User: The target is a DUF1905 domain-containing protein from Burkholderiaceae.

Target sequence: MKRIYTYKGFEIAVELEPVWEASGNITLLPPRGFIAVVHIRTAGATRLMIAPIRLTADNQQPFATEAAALMAGFSAGQRVVDDTLVQ

Starting minibinder: NNYRLSDEEIRINIDIIIDMMAEYAEEGDIEEVVDVASIGIEYLVENSDDAEKVLDEFTEVLKEKLGDDPKLYRYVADIVETIFDEIVNQ

A model of the two together, with the target as the first chain:
Amino acid sequence: MKRIYTYKGFEIAVELEPVWEASGNITLLPPRGFIAVVHIRTAGATRLMIAPIRLTADNQQPFATEAAALMAGFSAGQRVVDDTLVQ
Amino acid sequence: NNYRLSDEEIRINIDIIIDMMAEYAEEGDIEEVVDVASIGIEYLVENSDDAEKVLDEFTEVLKEKLGDDPKLYRYVADIVETIFDEIVNQ
């Protein structure tokens, strides 16, 4: 899953990487959690502003839900943009 | 930088929450709809000085995005209102 929003002239894209159970009982069941991968670029540009940011929840655990991962990713991306724009 | 959300950040997060709620609702995934709303609204309220302003902005964005789909609008609006009431009236 990937969501893209524009913030202060930047495009912030959050892509979710599913984390699967380590056991040998792999099925079509939902993943154990999600890592948020944040991509930031100037609106209309094709090149990323910085290297992608990988985010986990507390204690380096994957986020339990898609919603938590997406919200954390957009929040982090907005903070990076704001830090870049400090004058 | 402090952790308080600007008006622009509040609006962007509201857009994200509504888009995700609508998408999960159309997939019939009621648990994810509630999870999106609970996590998203709690985040907004915790990082804002004015929960009433957040609710007002949420209501405006909801009408803009879902106003042409009365069933989906009412469904999403009911969940949002319930969660805001739970957070504010503790």

Model: All structures and binding effects discussed here come from computation rather than measurement.

User: The binder's I17, in its first helix, packs against target M71. Is I17T tolerated without loss of affinity?

Model: Yes, predicted affinity is about unchanged. Threonine only grazes M71, while binder I12 picks up target Y5. Close packing at 17 seems dispensable here.

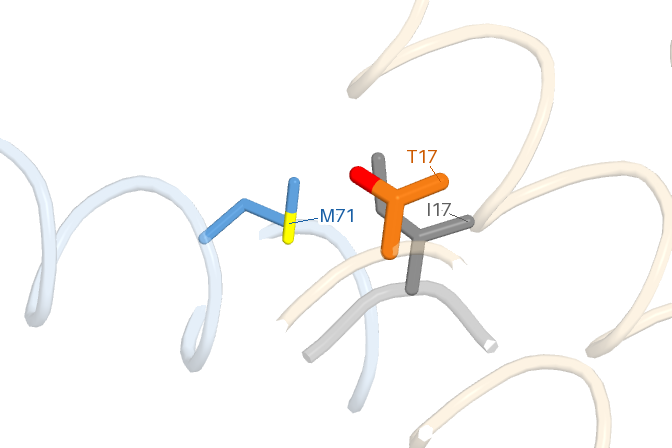
I17T beside target M71, with old side chains gray, new ones orange and target residues blue. Dashes in these pictures mark polar contacts in a single prediction; the text follows the consensus of the predictions, so the two can differ.

User: In that helix, E8 touches target K8, N13 grazes M71 and Q78, and M20 rests on R3 and L70. Which way does E8Q/N13Q/M20E shift affinity?

Model: Sharply downward in the prediction, with no reliable pose. Putting a charge against greasy L70 may be costly, but the three mutations aren't separated.

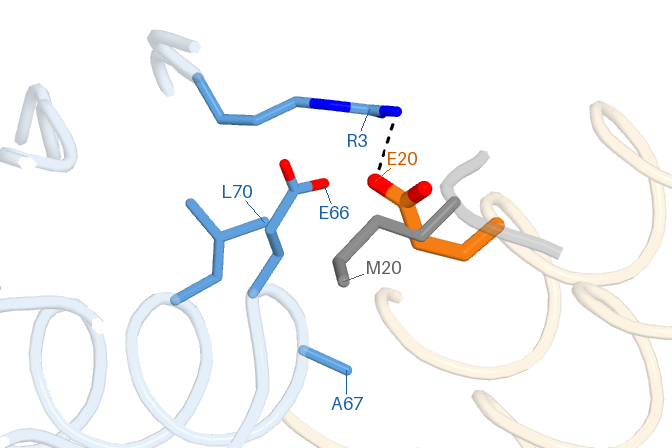
M20E with target R3, E66, A67 and L70.

User: The binder's loop residue Y3 grazes target R79, S6 has no lasting contact, and first-helix Y24 touches M1 and hydrogen-bonds to E66. Would Y3S/S6E/Y24W mature affinity?

Model: No, predicted affinity stays flat. Neither loop position engages the target. W24 lies against M1, E66, A67 and L70, and binder V36 reaches M71, so added packing may offset the lost hydrogen bond.

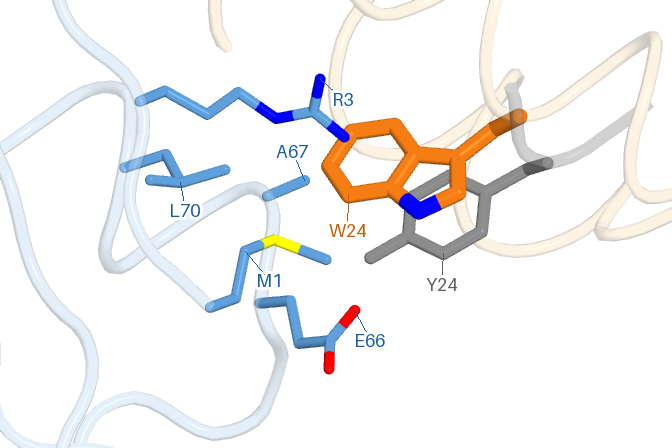
Y24W with target M1, R3, E66, A67 and L70.

User: V34, in the binder's second helix, makes no persistent target contact. How would V34I fare?

Model: Likely on par with the reference. Isoleucine also stays clear of the target, which probably explains the indifference.

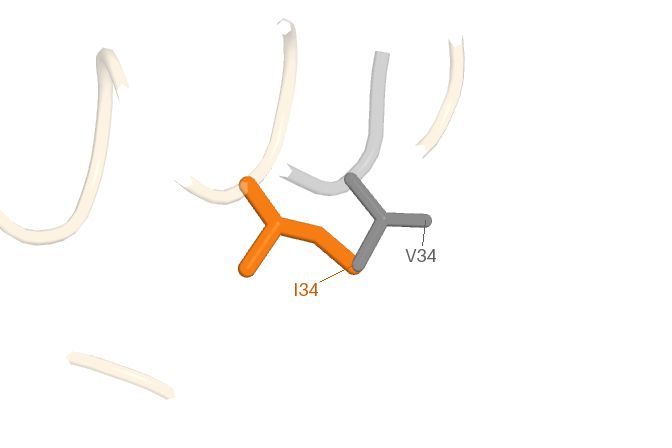
V34I, with no target residue near enough to draw.

User: The binder's first-helix I16 sits against target Y5 and F74. What's the likely effect of I16V?

Model: A predicted loss in binding, with no dependable pose. Valine is one carbon smaller and may underfill the space beside those rings.

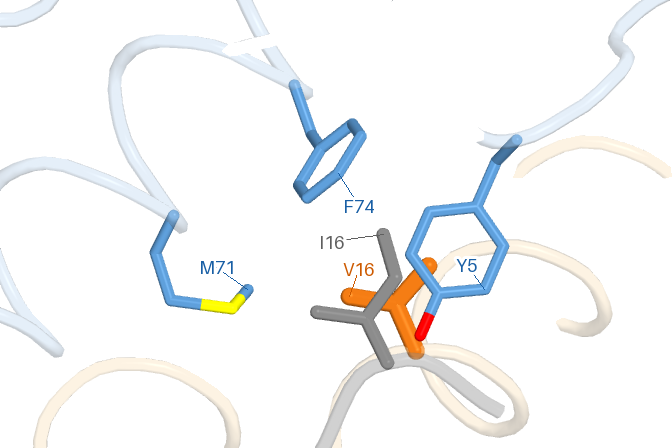
I16V with target Y5, M71 and F74.

User: G40, in the second helix, just brushes target M71. Is G40L a gain-of-affinity mutation?

Model: No, it reduces predicted affinity and leaves the pose uncertain. Glycine lets helices approach closely, and leucine may not fit there.

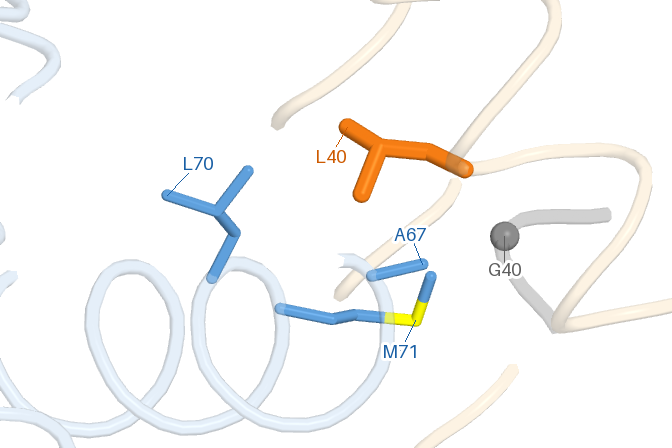
G40L with target A67, L70 and M71.

User: Binder Y24 contacts target M1 and E66, while second-helix E32 grazes T65 and I39 packs against A68. Is Y24W/E32D/I39M tolerated?

Model: No, predicted affinity falls, and no clear pose emerges. W24 appeared in a neutral candidate earlier, so suspicion leans toward the other two mutations.

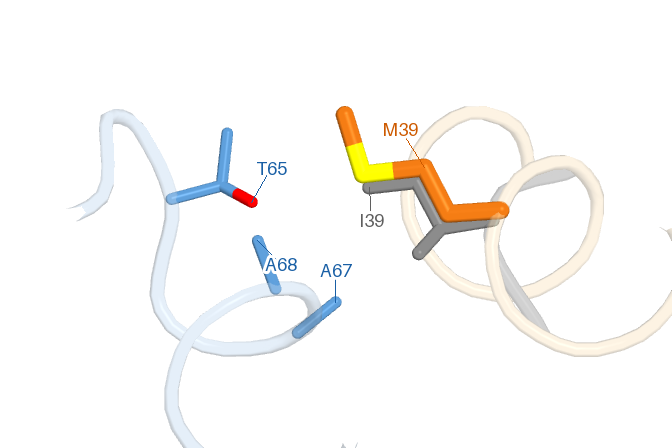
I39M overlaid on the reference pose, with target T65, A67 and A68.

User: Besides Y24 on target M1 and E66, the second helix has D35 brushing T65 and A67, and Y43 hydrogen-bonding to S75. Which direction does Y24S/D35E/Y43R take affinity?

Model: Likely downward, without a trustworthy pose. Removing two aromatic rings may sacrifice useful contacts, though no single mutation can be blamed.

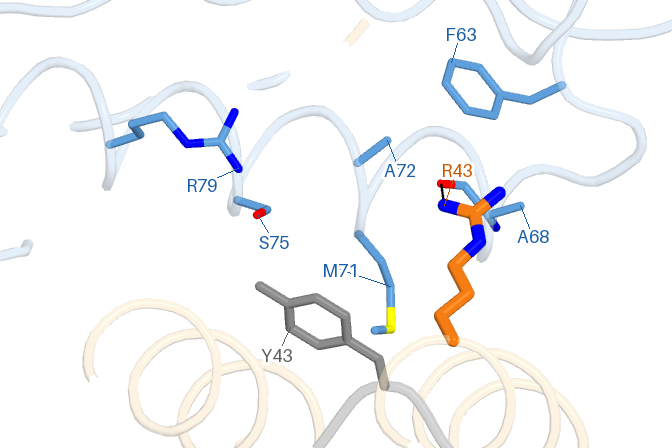
Y43R with target F63, A68, M71, A72, S75 and R79.

User: Would E8Y/Y24R/D35L mature affinity? The old residues meet target K8, M1/E66 and, lightly, T65/A67, respectively.

Model: No, it erodes predicted affinity, and the pose is unresolved. Losing the acid near K8 or adding a positive charge near target R3 could contribute.

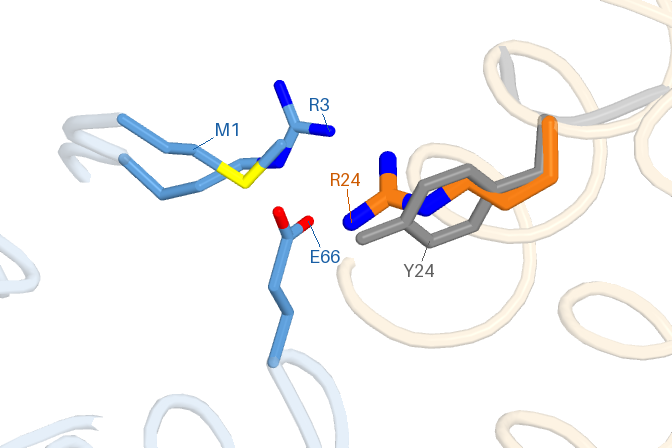
Y24R overlaid on the reference pose, with target M1, R3 and E66.

User: How would D35L fare alone, replacing that light contact with target T65 and A67?

Model: Likely worse than the reference, again without a reliable pose. It could account for the previous loss, although aspartate's faint contacts don't explain why.

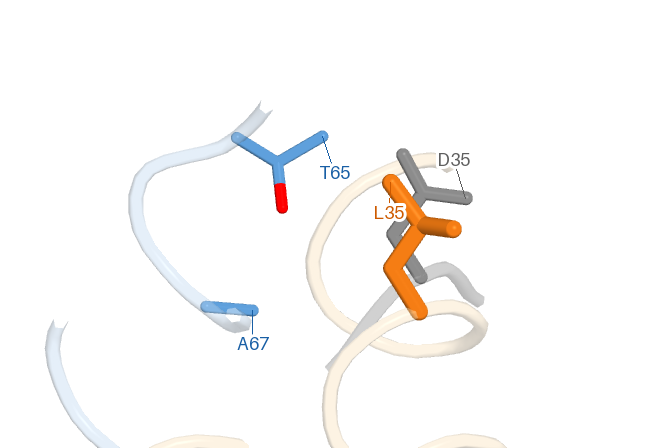
D35L with target T65 and A67.

User: Binder I12, in the first helix, rests on target Y7, Y24 contacts M1 and E66, and E32 grazes T65. What's the likely effect of I12S/Y24F/E32M?

Model: A large predicted gain in binding, making this the reference. S12 keeps Y7 and hydrogen-bonds to Q78, including a backbone-mediated bond. F24 packs against M1, R3 and L70, and M32 against E66 and A67. Binder E8 and E27 gain salt bridges to K8 and R3, and I16 reaches Q78, while E9 and D19 lose hydrogen bonds to Y7 and Y5. Polar pairing at one end and nonpolar packing at the other may both help, but the credit can't be divided.

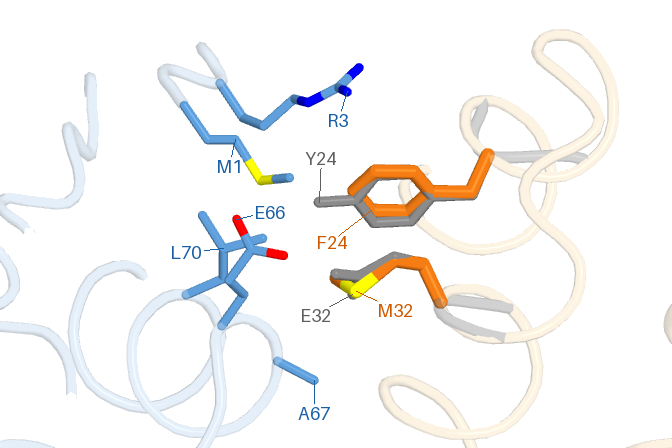
Y24F and E32M with target M1, R3, E66, A67 and L70, the old binder overlaid on the new pose.

User: Binder I39 now lies against target A67, A68 and M71. Is I39M a gain-of-affinity mutation?

Model: No, predicted affinity drops. Methionine keeps both alanines but loses M71, suggesting that a compact, branched side chain fits better.

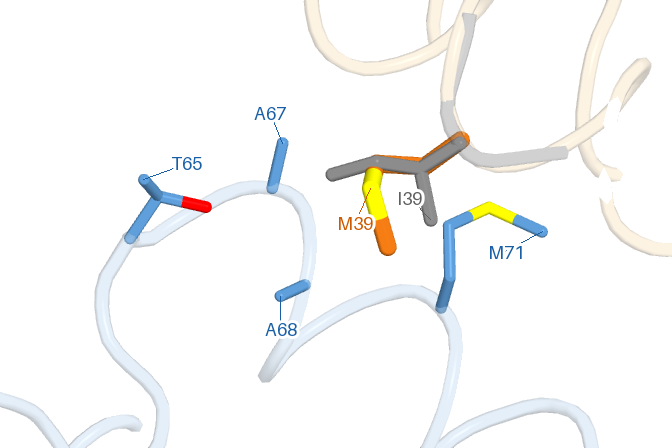
I39M with target T65, A67, A68 and M71.

User: First-helix E23 forms a salt bridge with target R3, F24 touches M1, R3 and L70, and D35 grazes A67. Is E23W/F24Y/D35H tolerated?

Model: No, predicted affinity falls steeply, with no convincing pose. Tryptophan cannot keep the salt bridge, though restoring the hydroxyl at 24 or replacing D35 may also hurt.

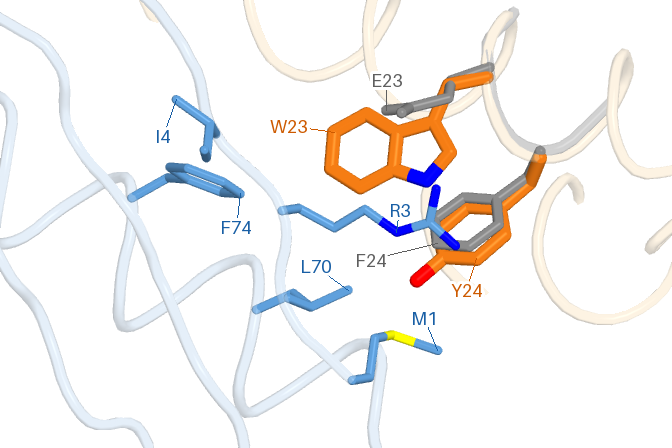
F24Y and E23W overlaid on the reference pose, with target M1, R3, I4, L70 and F74.

User: Binder S12 engages target Y7 and Q78, I17 touches M71, and E23 pairs with R3. Which way does S12L/I17Q/E23R shift affinity?

Model: Far downward in the prediction, leaving the pose undefined. Leucine lacks serine's hydrogen-bonding hydroxyl, and arginine would face a like charge in R3. Either could matter.

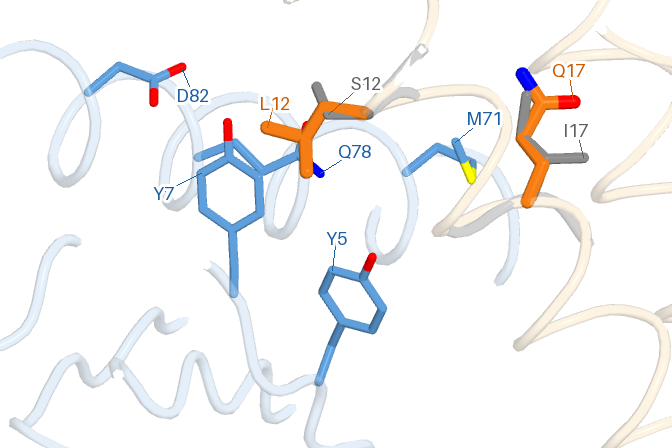
S12L and I17Q overlaid on the reference pose, with target Y5, Y7, M71, Q78 and D82.

User: Binder I16 currently touches target Y5, F74 and Q78. Would I16L mature affinity?

Model: Yes, predicted affinity rises greatly, and this becomes the reference. L16 keeps Y5 and F74 and trades Q78 for M71. Binder S12 and D19 gain hydrogen bonds to Y7 and Y5, and V36 reaches M71, although M20 loses L70. Leucine is the same size but branches farther from the backbone, so shape probably makes the difference.

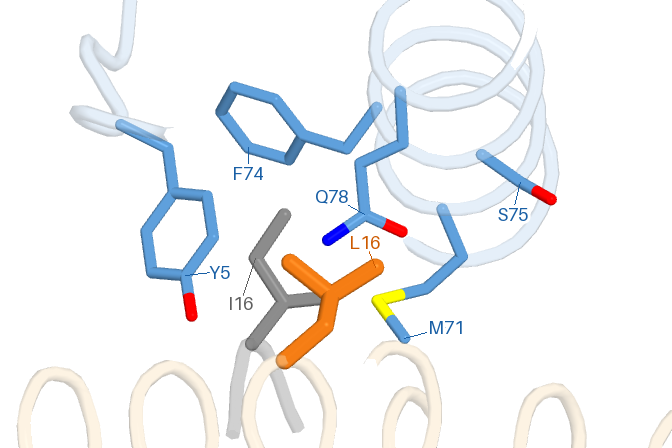
I16L with target Y5, M71, F74, S75 and Q78.

User: Binder N13 grazes target S75 and Q78, while second-helix V36 packs against A67 and M71, and I39 against A68 and M71. How would N13Q/V36I/I39V fare?

Model: Likely better than the reference, which it replaces. Q13 hydrogen-bonds to S75 and Q78, while I36 and V39 keep the same partners. Glutamine's longer reach is a plausible contributor, though it isn't isolated and also appeared in an earlier losing candidate.

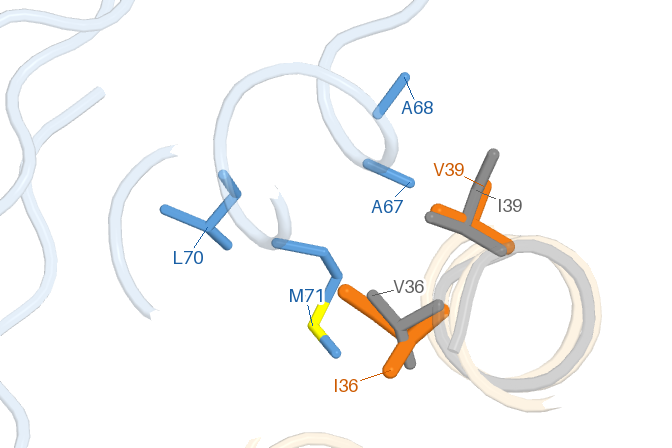
I39V and V36I with target A67, A68, L70 and M71.

User: In the first helix, D15 grazes target Y5, L16 packs against Y5, M71 and F74, and I17 brushes M71. What's the likely effect of D15T/L16A/I17V?

Model: A large predicted loss in binding. T15 leaves the target, A16 only skims Y5 and Q78, and D19 loses its hydrogen bond to Y5. V17 packs against M71 and I36 reaches L70, but these probably can't compensate for the space leucine vacates.

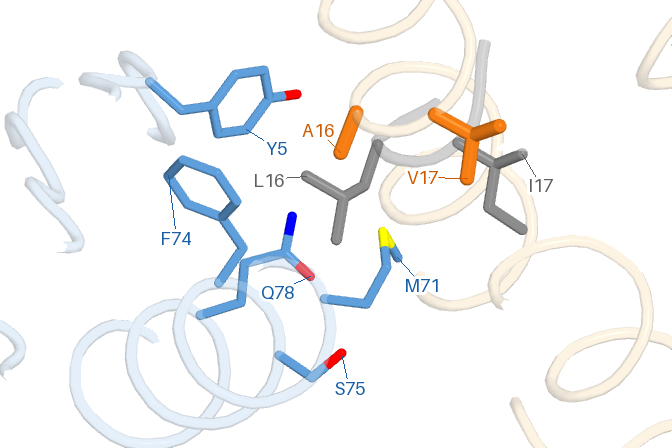
L16A and I17V with target Y5, M71, F74, S75 and Q78.

User: Along with L16 on target Y5, M71 and F74, the first helix has D19 hydrogen-bonding to Y5 and E27 pairing with R3. Is L16Y/D19W/E27R a gain-of-affinity combination?

Model: No, predicted affinity is much lower despite added contacts. Y16 keeps leucine's partners, adds Q78 and hydrogen-bonds to S75, while W19 covers R3, I4, Y5 and F74. Binder D15, I17 and I36 also gain contacts. However, R27 puts a like charge beside R3, and that repulsion or crowding by the larger rings may outweigh the gains.

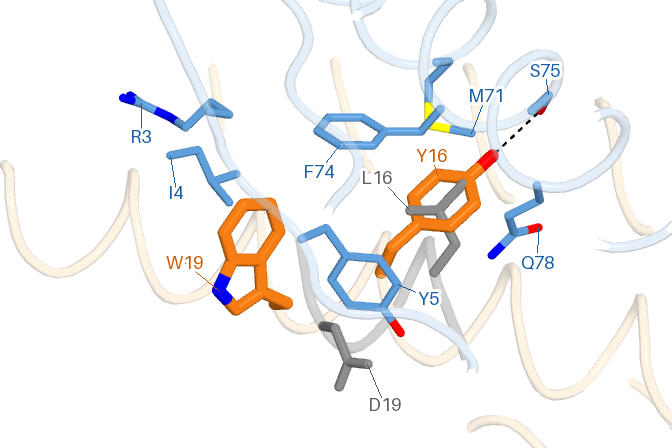
L16Y and D19W with target R3, I4, Y5, M71, F74, S75 and Q78.

User: Which design is best overall, and what does this target want?

Model: The best carries I12S/N13Q/I16L/Y24F/E32M/V36I/I39V. It has a confidently modelled interface and is predicted to bind far better than the start.

Final sequence: NNYRLSDEEIRSQIDLIIDMMAEFAEEGDIEMVVDIASVGIEYLVENSDDAEKVLDEFTEVLKEKLGDDPKLYRYVADIVETIFDEIVNQ

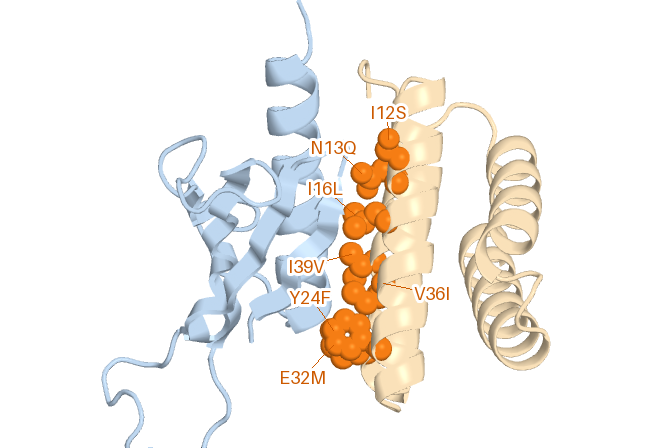
The final complex, with the target pale blue, the binder pale orange and mutated side chains as orange spheres.

The predictions favor a nonpolar center around target Y5, M71 and F74. Leucine at binder position 16 has the clearest individual support, with M20 packing alongside. F24 covers target M1, R3 and L70, and M32, I36 and V39 line the target helix from E66 to M71.

Around that center, they favor polar partners: binder S12 for target Y7, Q13 for S75 and Q78, D19 for Y5 and Y3 for R79. Acids meet the target's positive charges, E8 at K8, E9 at R79, and E23 and E27 at R3. These preferences rest on modelled contacts and combined mutations, so they are less certain.

The predictions argue against valine at 16, leucine at 35 or 40 and methionine at 39. With weaker attribution, they also disfavor alanine or tyrosine at 16, a charge at 20 and arginine facing target R3.